Building a nanobody interface against a Myroides marinus DUF6922 protein

This site poses a problem of mixed chemistry. Aromatic and aliphatic side chains sit among charged and polar groups, so a binder has to cover greasy surface without burying polar atoms that have no partner. The target is a DUF6922 domain-containing protein from Myroides marinus, possibly just one domain of it, and the binder is a nanobody. Every structure and outcome here comes from computer prediction, and none is measured.

Target: MNITSLNLAEMPRVFFWDVDIESLDLKRDYFFIISRILSFTTVEFLCNNIDIIRTQFDMQIIQQVLENTSEIISEDIYKLMSETYDIPNYSHCVNIPV

Starting nanobody: QVQLVESGGGLVQPGGRLRLSCAASGFTSSILLMQWYRQSPGTERELVAAINVNGGKTDYGDSVKGRFTISRDNAKTTVYLEMNSLKPEDTATYYCSALDLYDEYWGRGTQVTVSS

The predicted pose of the binder on its target:
């Protein structure tokens, strides 16, 4: 699944299964939104949409969430996100076998 | 074919117990969330319980907290709903639901009737 911009209504329903998506605001609720994306995402989805996510949220904000979220994030996702600042093209995404 | 098959429903007296099962098969993508919903005639479907398959985090509808427990097997293909201290207002058709990244899938439901 590819998204063309970060529109919460276009994201997988599973990320926000328990909330009214129209009640969320990207600036106000970024911590919750990022936590849910990272908790439910797959490597394939993240790689396909990483440029859009980076445009919307600084890696500093992503790191804050990775360090402080109460959601469980898989090791693969944690590694991918925490290593991306020093790798300009997300080389893991280009070479991930699917 | 993708299938969700519920079992374990039936007739029980108030204060009794039931255990529902939902077996998932035929999925080609990862199931990320499994849920139980219930519906009585003339009402909207309401959330009973949910489990995040990856982390095991659970959530419950307010009316069942402390009485119902959702769990899953190690293979992540079967989800259970342990129902204790059953009340007449728990009478409903109980549906299993599973979400992957793309779609939401539903079982056919199993009837639970709590009656003295």
């Amino acid at each position: 699944m590819n998204i063309t911009s970060l529109n919460l209504a276009e994201m997988p329903r599973v990320f926000f299964w328990d909330v009214d998506i129209e009640s969320l605001d990207l600036k106000r609720d970024y911590f919750f939104i990022i936590s849910r994306i990272l908790s439910f995402t797959t490597v394939e989805f993240l790689c396909n949409n990483i440029d859009i996510i980076r445009t919307q949220f600084d890696m500093q904000i992503i790191q804050q969430v990775l360090e402080n979220t109460s959601e469980i994030i898989s090791e693969d996702i944690y590694k991918l996100m925490s290593e991306t600042y020093d790798i300009p093209n997300y080389s893991h995404c280009v070479n991930i076998p699917v | 074919q993708v299938q969700l098959v519920e079992s374990g429903g039936g007739l029980v007296q108030p204060g009794g117990r039931l255990r529902l099962s939902c077996a998932a098969s035929g999925f080609t993508s990862s199931i990320l969330l499994m849920q139980w919903y219930r519906q009585s005639p003339g009402t909207e479907r309401e959330l009973v319980a949910a489990i995040n398959v990856n982390g095991g985090k659970t959530d419950y509808g307010d009316s069942v907290k402390g009485r119902f427990t959702i769990s899953r097997d190690n293979a992540k293909t079967t989800v259970y709903l342990e129902m204790n201290s059953l009340k007449p207002e728990d009478t409903a058709t109980y549906y299993c639901s599973a979400l992957d990244l793309y779609d939401e899938y539903w079982g056919r439901g199993t009837q639970v009737t709590v009656s003295s």

Numbering is sequential along each chain, with no antibody scheme applied. At the start, the binder's Leu32, Leu33 and Leu99 rest on target Val14, while its Leu33, Gln35, Leu47 and Ala50 surround target Trp17. Binder Leu33 and Asn52 meet target Phe40, and binder Lys57 and Glu104 form salt bridges with target Glu71 and Arg13, respectively. All replacements are in the binder, and each variant is built on and compared with the best design so far.

Asp59→Tyr + Asp100→Tyr + Glu104→Leu comes out far behind in the prediction. Asp59 had been near the like-charged target Asp18, Asp100 grazed target Val14, and Glu104 paired with target Arg13. The variant has no reliable pose, so which replacement hurts is unknown.

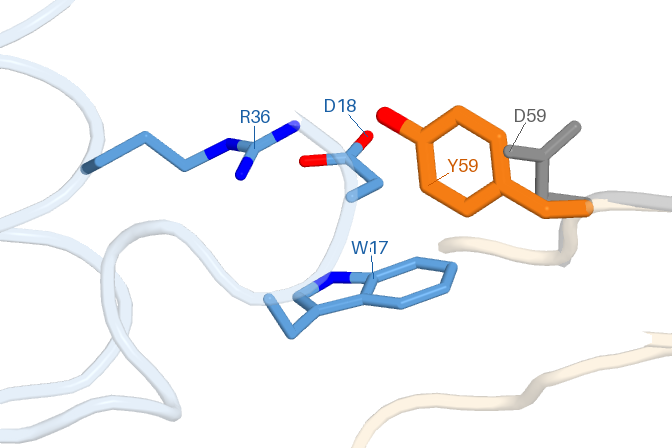
Asp59→Tyr overlaid on the earlier pose near target Trp17, Asp18 and Arg36, with the old side chain gray, the new one orange and target residues blue. These views use one predicted model apiece and draw its polar contacts as dashes; a bond that most other predictions lack is treated as absent in the text.

Leu32→Gln + Ala50→Val + Asp100→Tyr + Tyr102→Glu also lands far behind. It alters the contacts of Leu32 with target Val14, Ala50 with target Trp17 and Tyr102 with target Met1 all at once. Tyr100 recurs here, but without a dependable pose or a separate test it cannot be blamed.

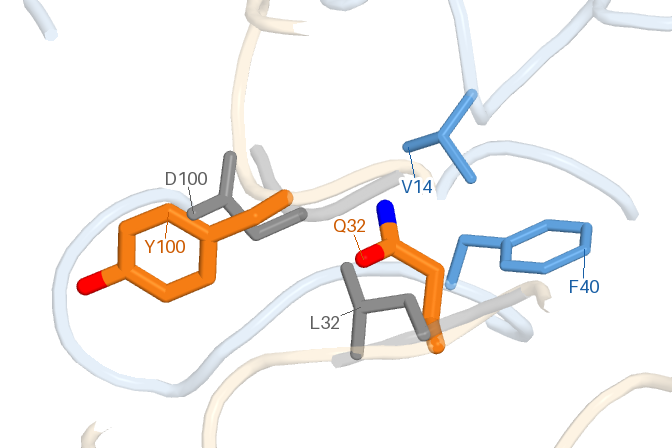
Leu32→Gln and Asp100→Tyr overlaid on the earlier pose, with target Val14 and Phe40.

Asn52→Gln, in CDR2, comes out ahead in the prediction and is carried forward. Both amides lie against target Phe40, and binder Leu101 now also reaches target Phe45. The extra methylene may let the nanobody settle more comfortably.

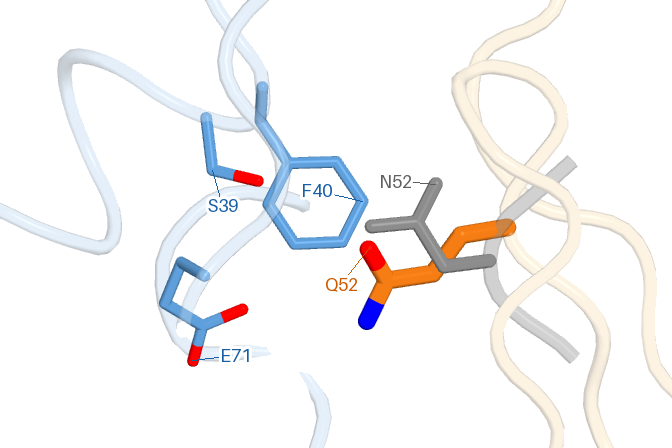
Asn52→Gln with target Ser39, Phe40 and Glu71.

With Leu32→Tyr + Lys57→Arg + Glu104→Pro, the design falls far behind. Leu32 had covered target Val14 and Phe40, and the other two residues made the salt bridges. Tyrosine adds bulk and proline constrains the backbone, but no convincing pose remains to show whether either matters.

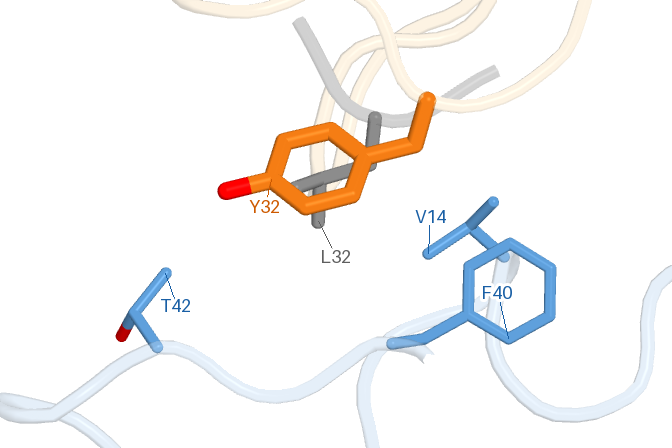
Leu32→Tyr with target Val14, Phe40 and Thr42.

Leu33→Ile + Gly55→Thr + Asp59→Ser comes out behind. Ile33 touches target Val14 as well as Trp17 and Phe40, Thr55 sits more fully on target Ile72, and Ser59 trades an unfavorable charge pairing for contact with Trp17. These changes look helpful, so the contacts do not explain the loss.

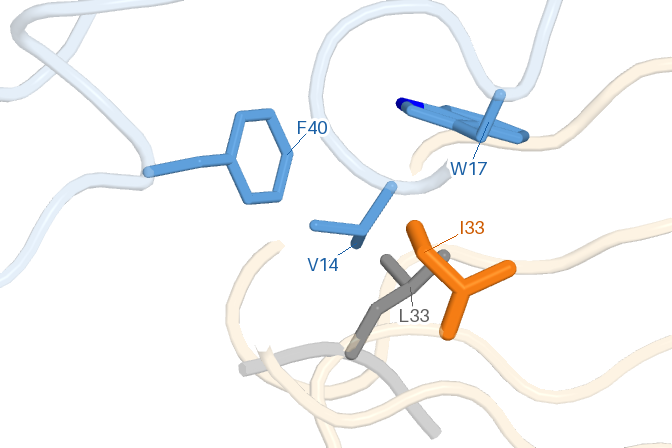
Leu33→Ile with target Val14, Trp17 and Phe40.

The prediction puts Leu32→Tyr + Leu33→Val + Ala50→Tyr + Glu104→Gln far behind. Three of these reshape the surface that covered target Val14, Trp17 and Phe40, and the fourth removes the charge facing target Arg13. Disrupted packing is plausible, though there is no trustworthy pose to confirm it.

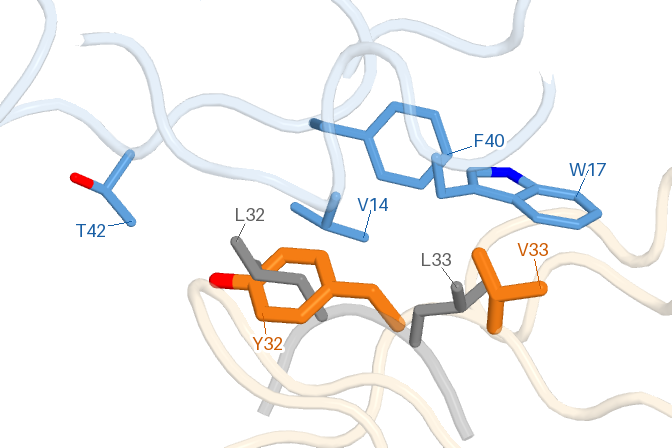
Leu33→Val and Leu32→Tyr with target Val14, Trp17, Phe40 and Thr42.

Asn54→Ala comes out ahead and is kept. Asn54 brushed target Ser39, Ile72, Ile73 and Ser74, whereas alanine only grazes Ile72. The gain appears next door, where binder Gln52 now hydrogen bonds to both the side chain and backbone of Ser39. Trimming a loosely engaged neighbor probably gives the glutamine room.

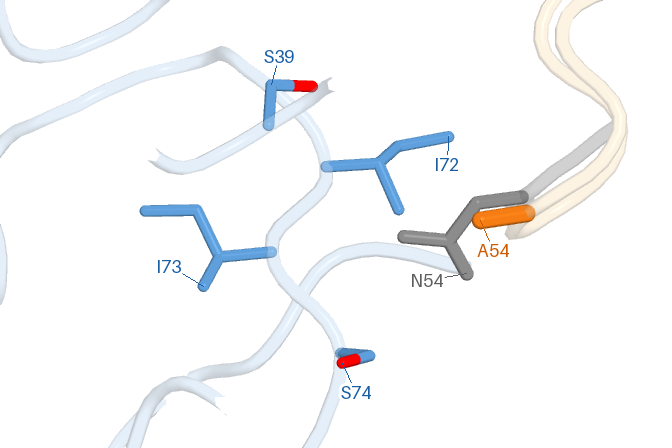
Asn54→Ala with target Ser39, Ile72, Ile73 and Ser74.

Ser29→Phe + Gln52→His + Gly55→Ser + Lys57→Ile ends up far behind. Ser29 and Gly55 had little or no contact, but Gln52 bonded to target Ser39 and Lys57 paired with target Glu71. Replacing those two is the likeliest cause, although no clear pose emerges.

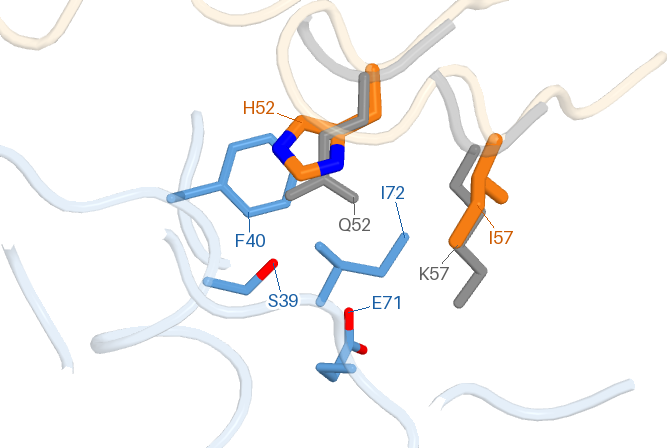
Gln52→His and Lys57→Ile with target Ser39, Phe40, Glu71 and Ile72.

Leu32→Lys + Asp59→Phe + Leu99→Met comes out ahead, and all three carry forward. In CDR1, Lys32 keeps leucine's contacts with target Val14 and Phe40 and adds hydrogen bonds to the backbone of Phe40 and Thr41. Lysine suits such a spot because its hydrocarbon stem can pack while its amine reaches carbonyl oxygens.

Phe59, no longer repelling target Asp18, lies against target Trp17. In CDR3, the flexible Met99 extends from Val14 to target Arg13 and Trp17, and binder Tyr102 picks up target Pro12. Any of the three replacements could account for the gain.

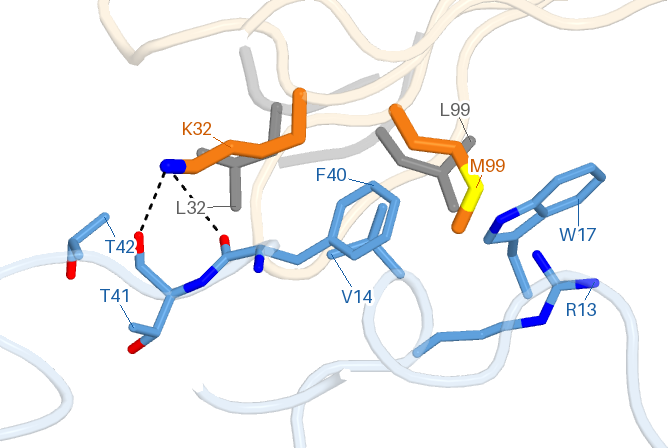
Leu32→Lys and Leu99→Met with target Arg13, Val14, Trp17, Phe40, Thr41 and Thr42.

Glu104→Asp comes out level in the prediction and is not adopted. The shorter acid still forms the salt bridge with target Arg13, so the exact length seems unimportant.

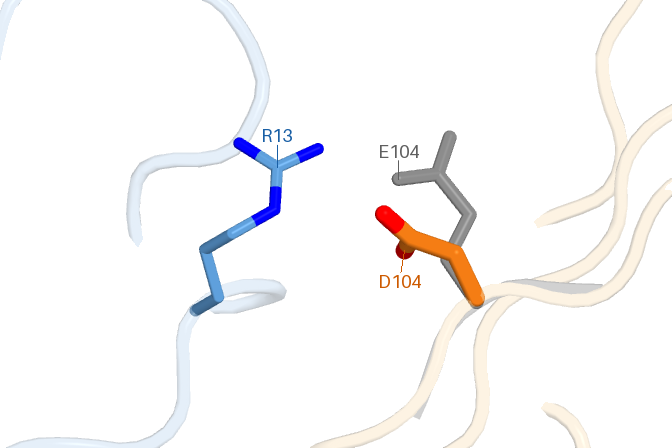
Glu104→Asp with target Arg13.

Ala50→Gly leaves the design behind. Alanine's methyl group rested on target Trp17, and glycine has no lasting contact. Binder Gln35 now touches that ring and Leu33 touches target Val14, but apparently neither makes up for the methyl.

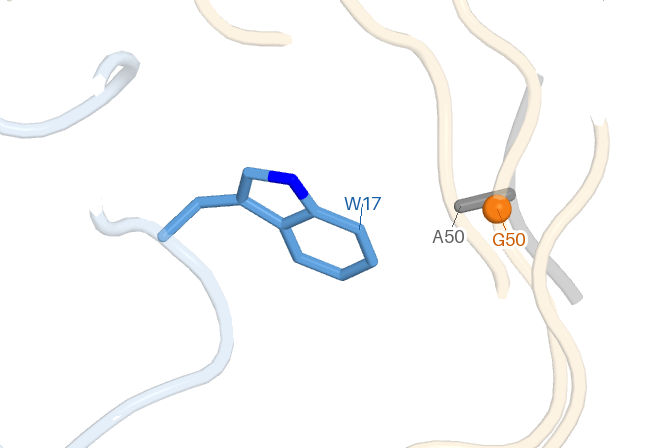
Ala50→Gly with target Trp17.

Gly56→Lys finishes about even, so glycine stays. Neither residue makes steady contact with the target, which probably explains the indifference.

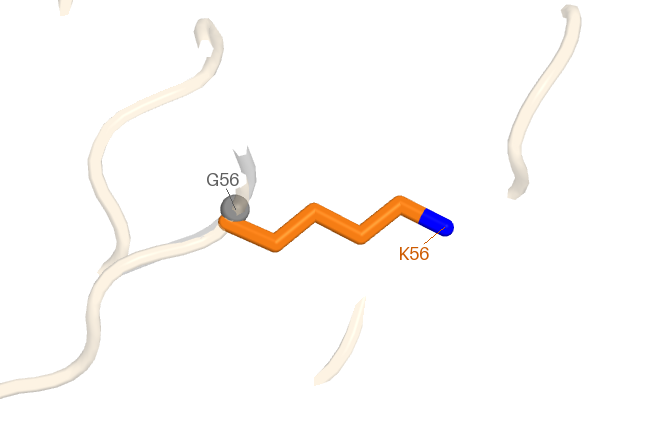
Gly56→Lys, with no target residue close enough to draw.

Glu104→Gln also comes out level and is set aside. The salt bridge with target Arg13 becomes a hydrogen bond, while binder Leu33 gains contact with target Val14 and Leu101 forms a backbone hydrogen bond to it. The negative charge looks dispensable, at least with a polar substitute.

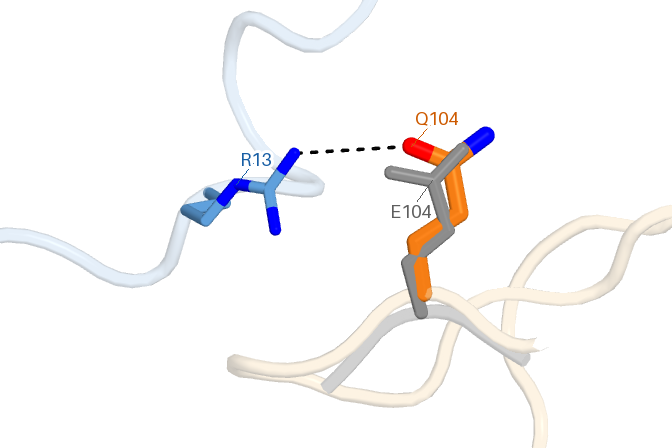
Glu104→Gln with target Arg13.

Gln52→Ser comes out far behind in the prediction. Serine loses both hydrogen bonds to target Ser39 and only skims Phe40. Binder Tyr102 also leaves target Pro12, though Leu33 gains Val14. Together with glutamine's earlier advantage over asparagine, this suggests that position 52 needs reach as well as polarity.

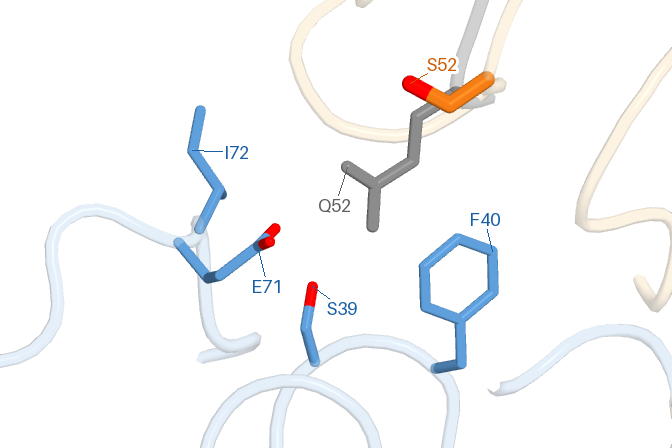
Gln52→Ser with target Ser39, Phe40, Glu71 and Ile72.

Ala50→Phe falls behind. The new ring contacts target Trp17 as alanine did, but binder Phe59 loses its own contact there, and a new backbone hydrogen bond from Leu101 to target Val14 does not compensate. The two phenylalanines probably compete for space. Since glycine also trails, the gap seems to be about methyl-sized.

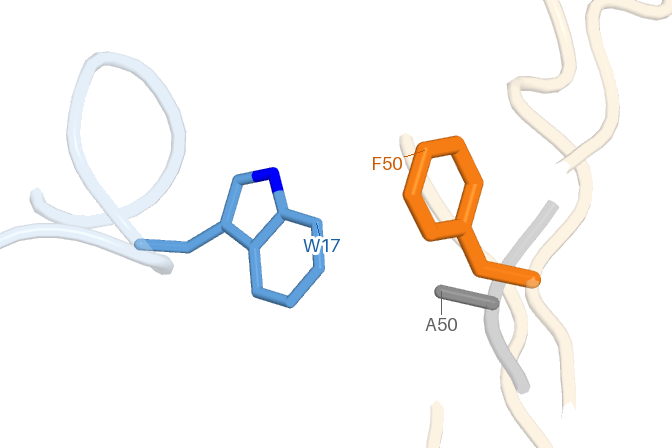
Ala50→Phe with target Trp17.

Gly55→Leu + Lys57→Arg + Asp100→Thr + Tyr102→Glu comes out ahead and becomes the best design so far. Leu55 makes hydrophobic contact with target Ile72, which glycine hardly reached. Arg57 keeps the salt bridge with target Glu71, despite approaching the positive target Arg36. Thr100 grazes target Val14 as aspartate did, and Glu102 gives up the contact with target Pro12.

Leu55 is the most visible improvement, but it is not tested alone, and Thr55 also reached Ile72 in a losing variant. Conversely, Arg57 and Glu102 both appeared in variants that fell far behind, so a poor combination does not condemn each member.

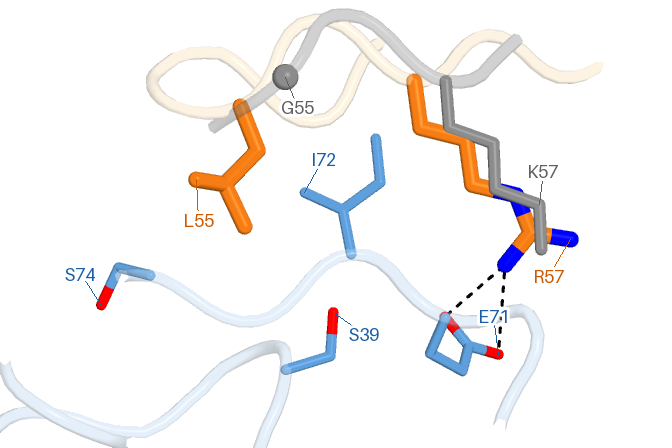
Lys57→Arg and Gly55→Leu with target Ser39, Glu71, Ile72 and Ser74.

Leu33→Gly + Leu55→Phe + Arg57→Tyr + Met99→Ile drops far behind in the prediction. Leu33 spanned target Val14, Trp17 and Phe40, Met99 covered target Arg13, Val14 and Trp17, and Leu55 and Arg57 engaged target Ile72 and Glu71. Deleting the central leucine side chain is a natural suspect, but no credible pose is available to check.

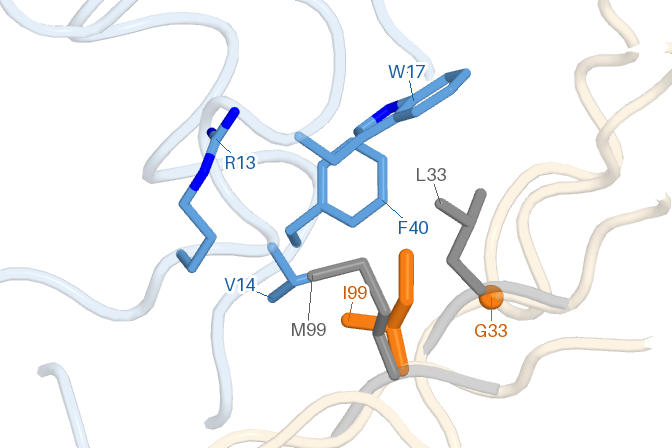
Met99→Ile and Leu33→Gly overlaid on the earlier pose, with target Arg13, Val14, Trp17 and Phe40.

The best design overall therefore carries Leu32→Lys + Asn52→Gln + Asn54→Ala + Gly55→Leu + Lys57→Arg + Asp59→Phe + Leu99→Met + Asp100→Thr + Tyr102→Glu. It comes out far ahead of the start, with a confidently predicted interface.

Final nanobody: QVQLVESGGGLVQPGGRLRLSCAASGFTSSIKLMQWYRQSPGTERELVAAIQVALGRTFYGDSVKGRFTISRDNAKTTVYLEMNSLKPEDTATYYCSAMTLEDEYWGRGTQVTVSS

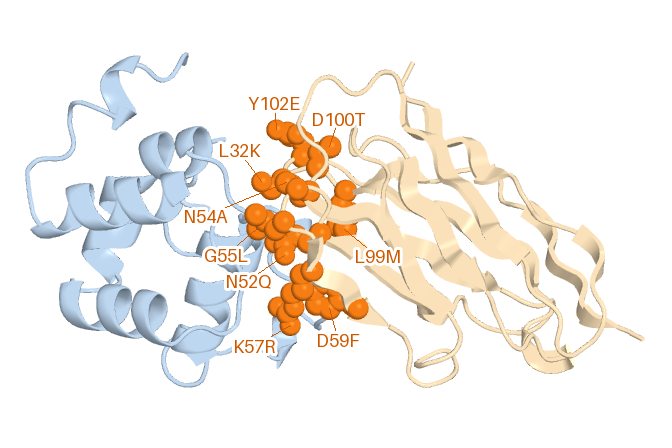
The final complex, with the target pale blue, the binder pale orange and side chains that differ from the start as orange spheres.

The predictions favor a fitted hydrophobic cover over target Val14, Trp17 and Phe40, supplied by binder Leu33, Leu47, Ala50, Phe59 and Met99, with Leu101 on target Pro12, Phe15 and Thr42. Around it, they favor long side chains with polar tips: Gln52 for target Ser39, Lys32 for the target backbone at Phe40 and Thr41, and lysine or arginine at 57 for target Glu71. Leu55 adds cover for target Ile72.

Single replacements give the firmest guidance: glutamine at binder position 52, a small neighbor at 54 and alanine at 50. Position 56 tolerates lysine, and 104 accepts either acid or glutamine. The predictions argue against shortening 52, against removing the methyl or adding a ring at 50 and, less certainly, against changing several residues on the hydrophobic patch in ways that strip away or crowd its cover.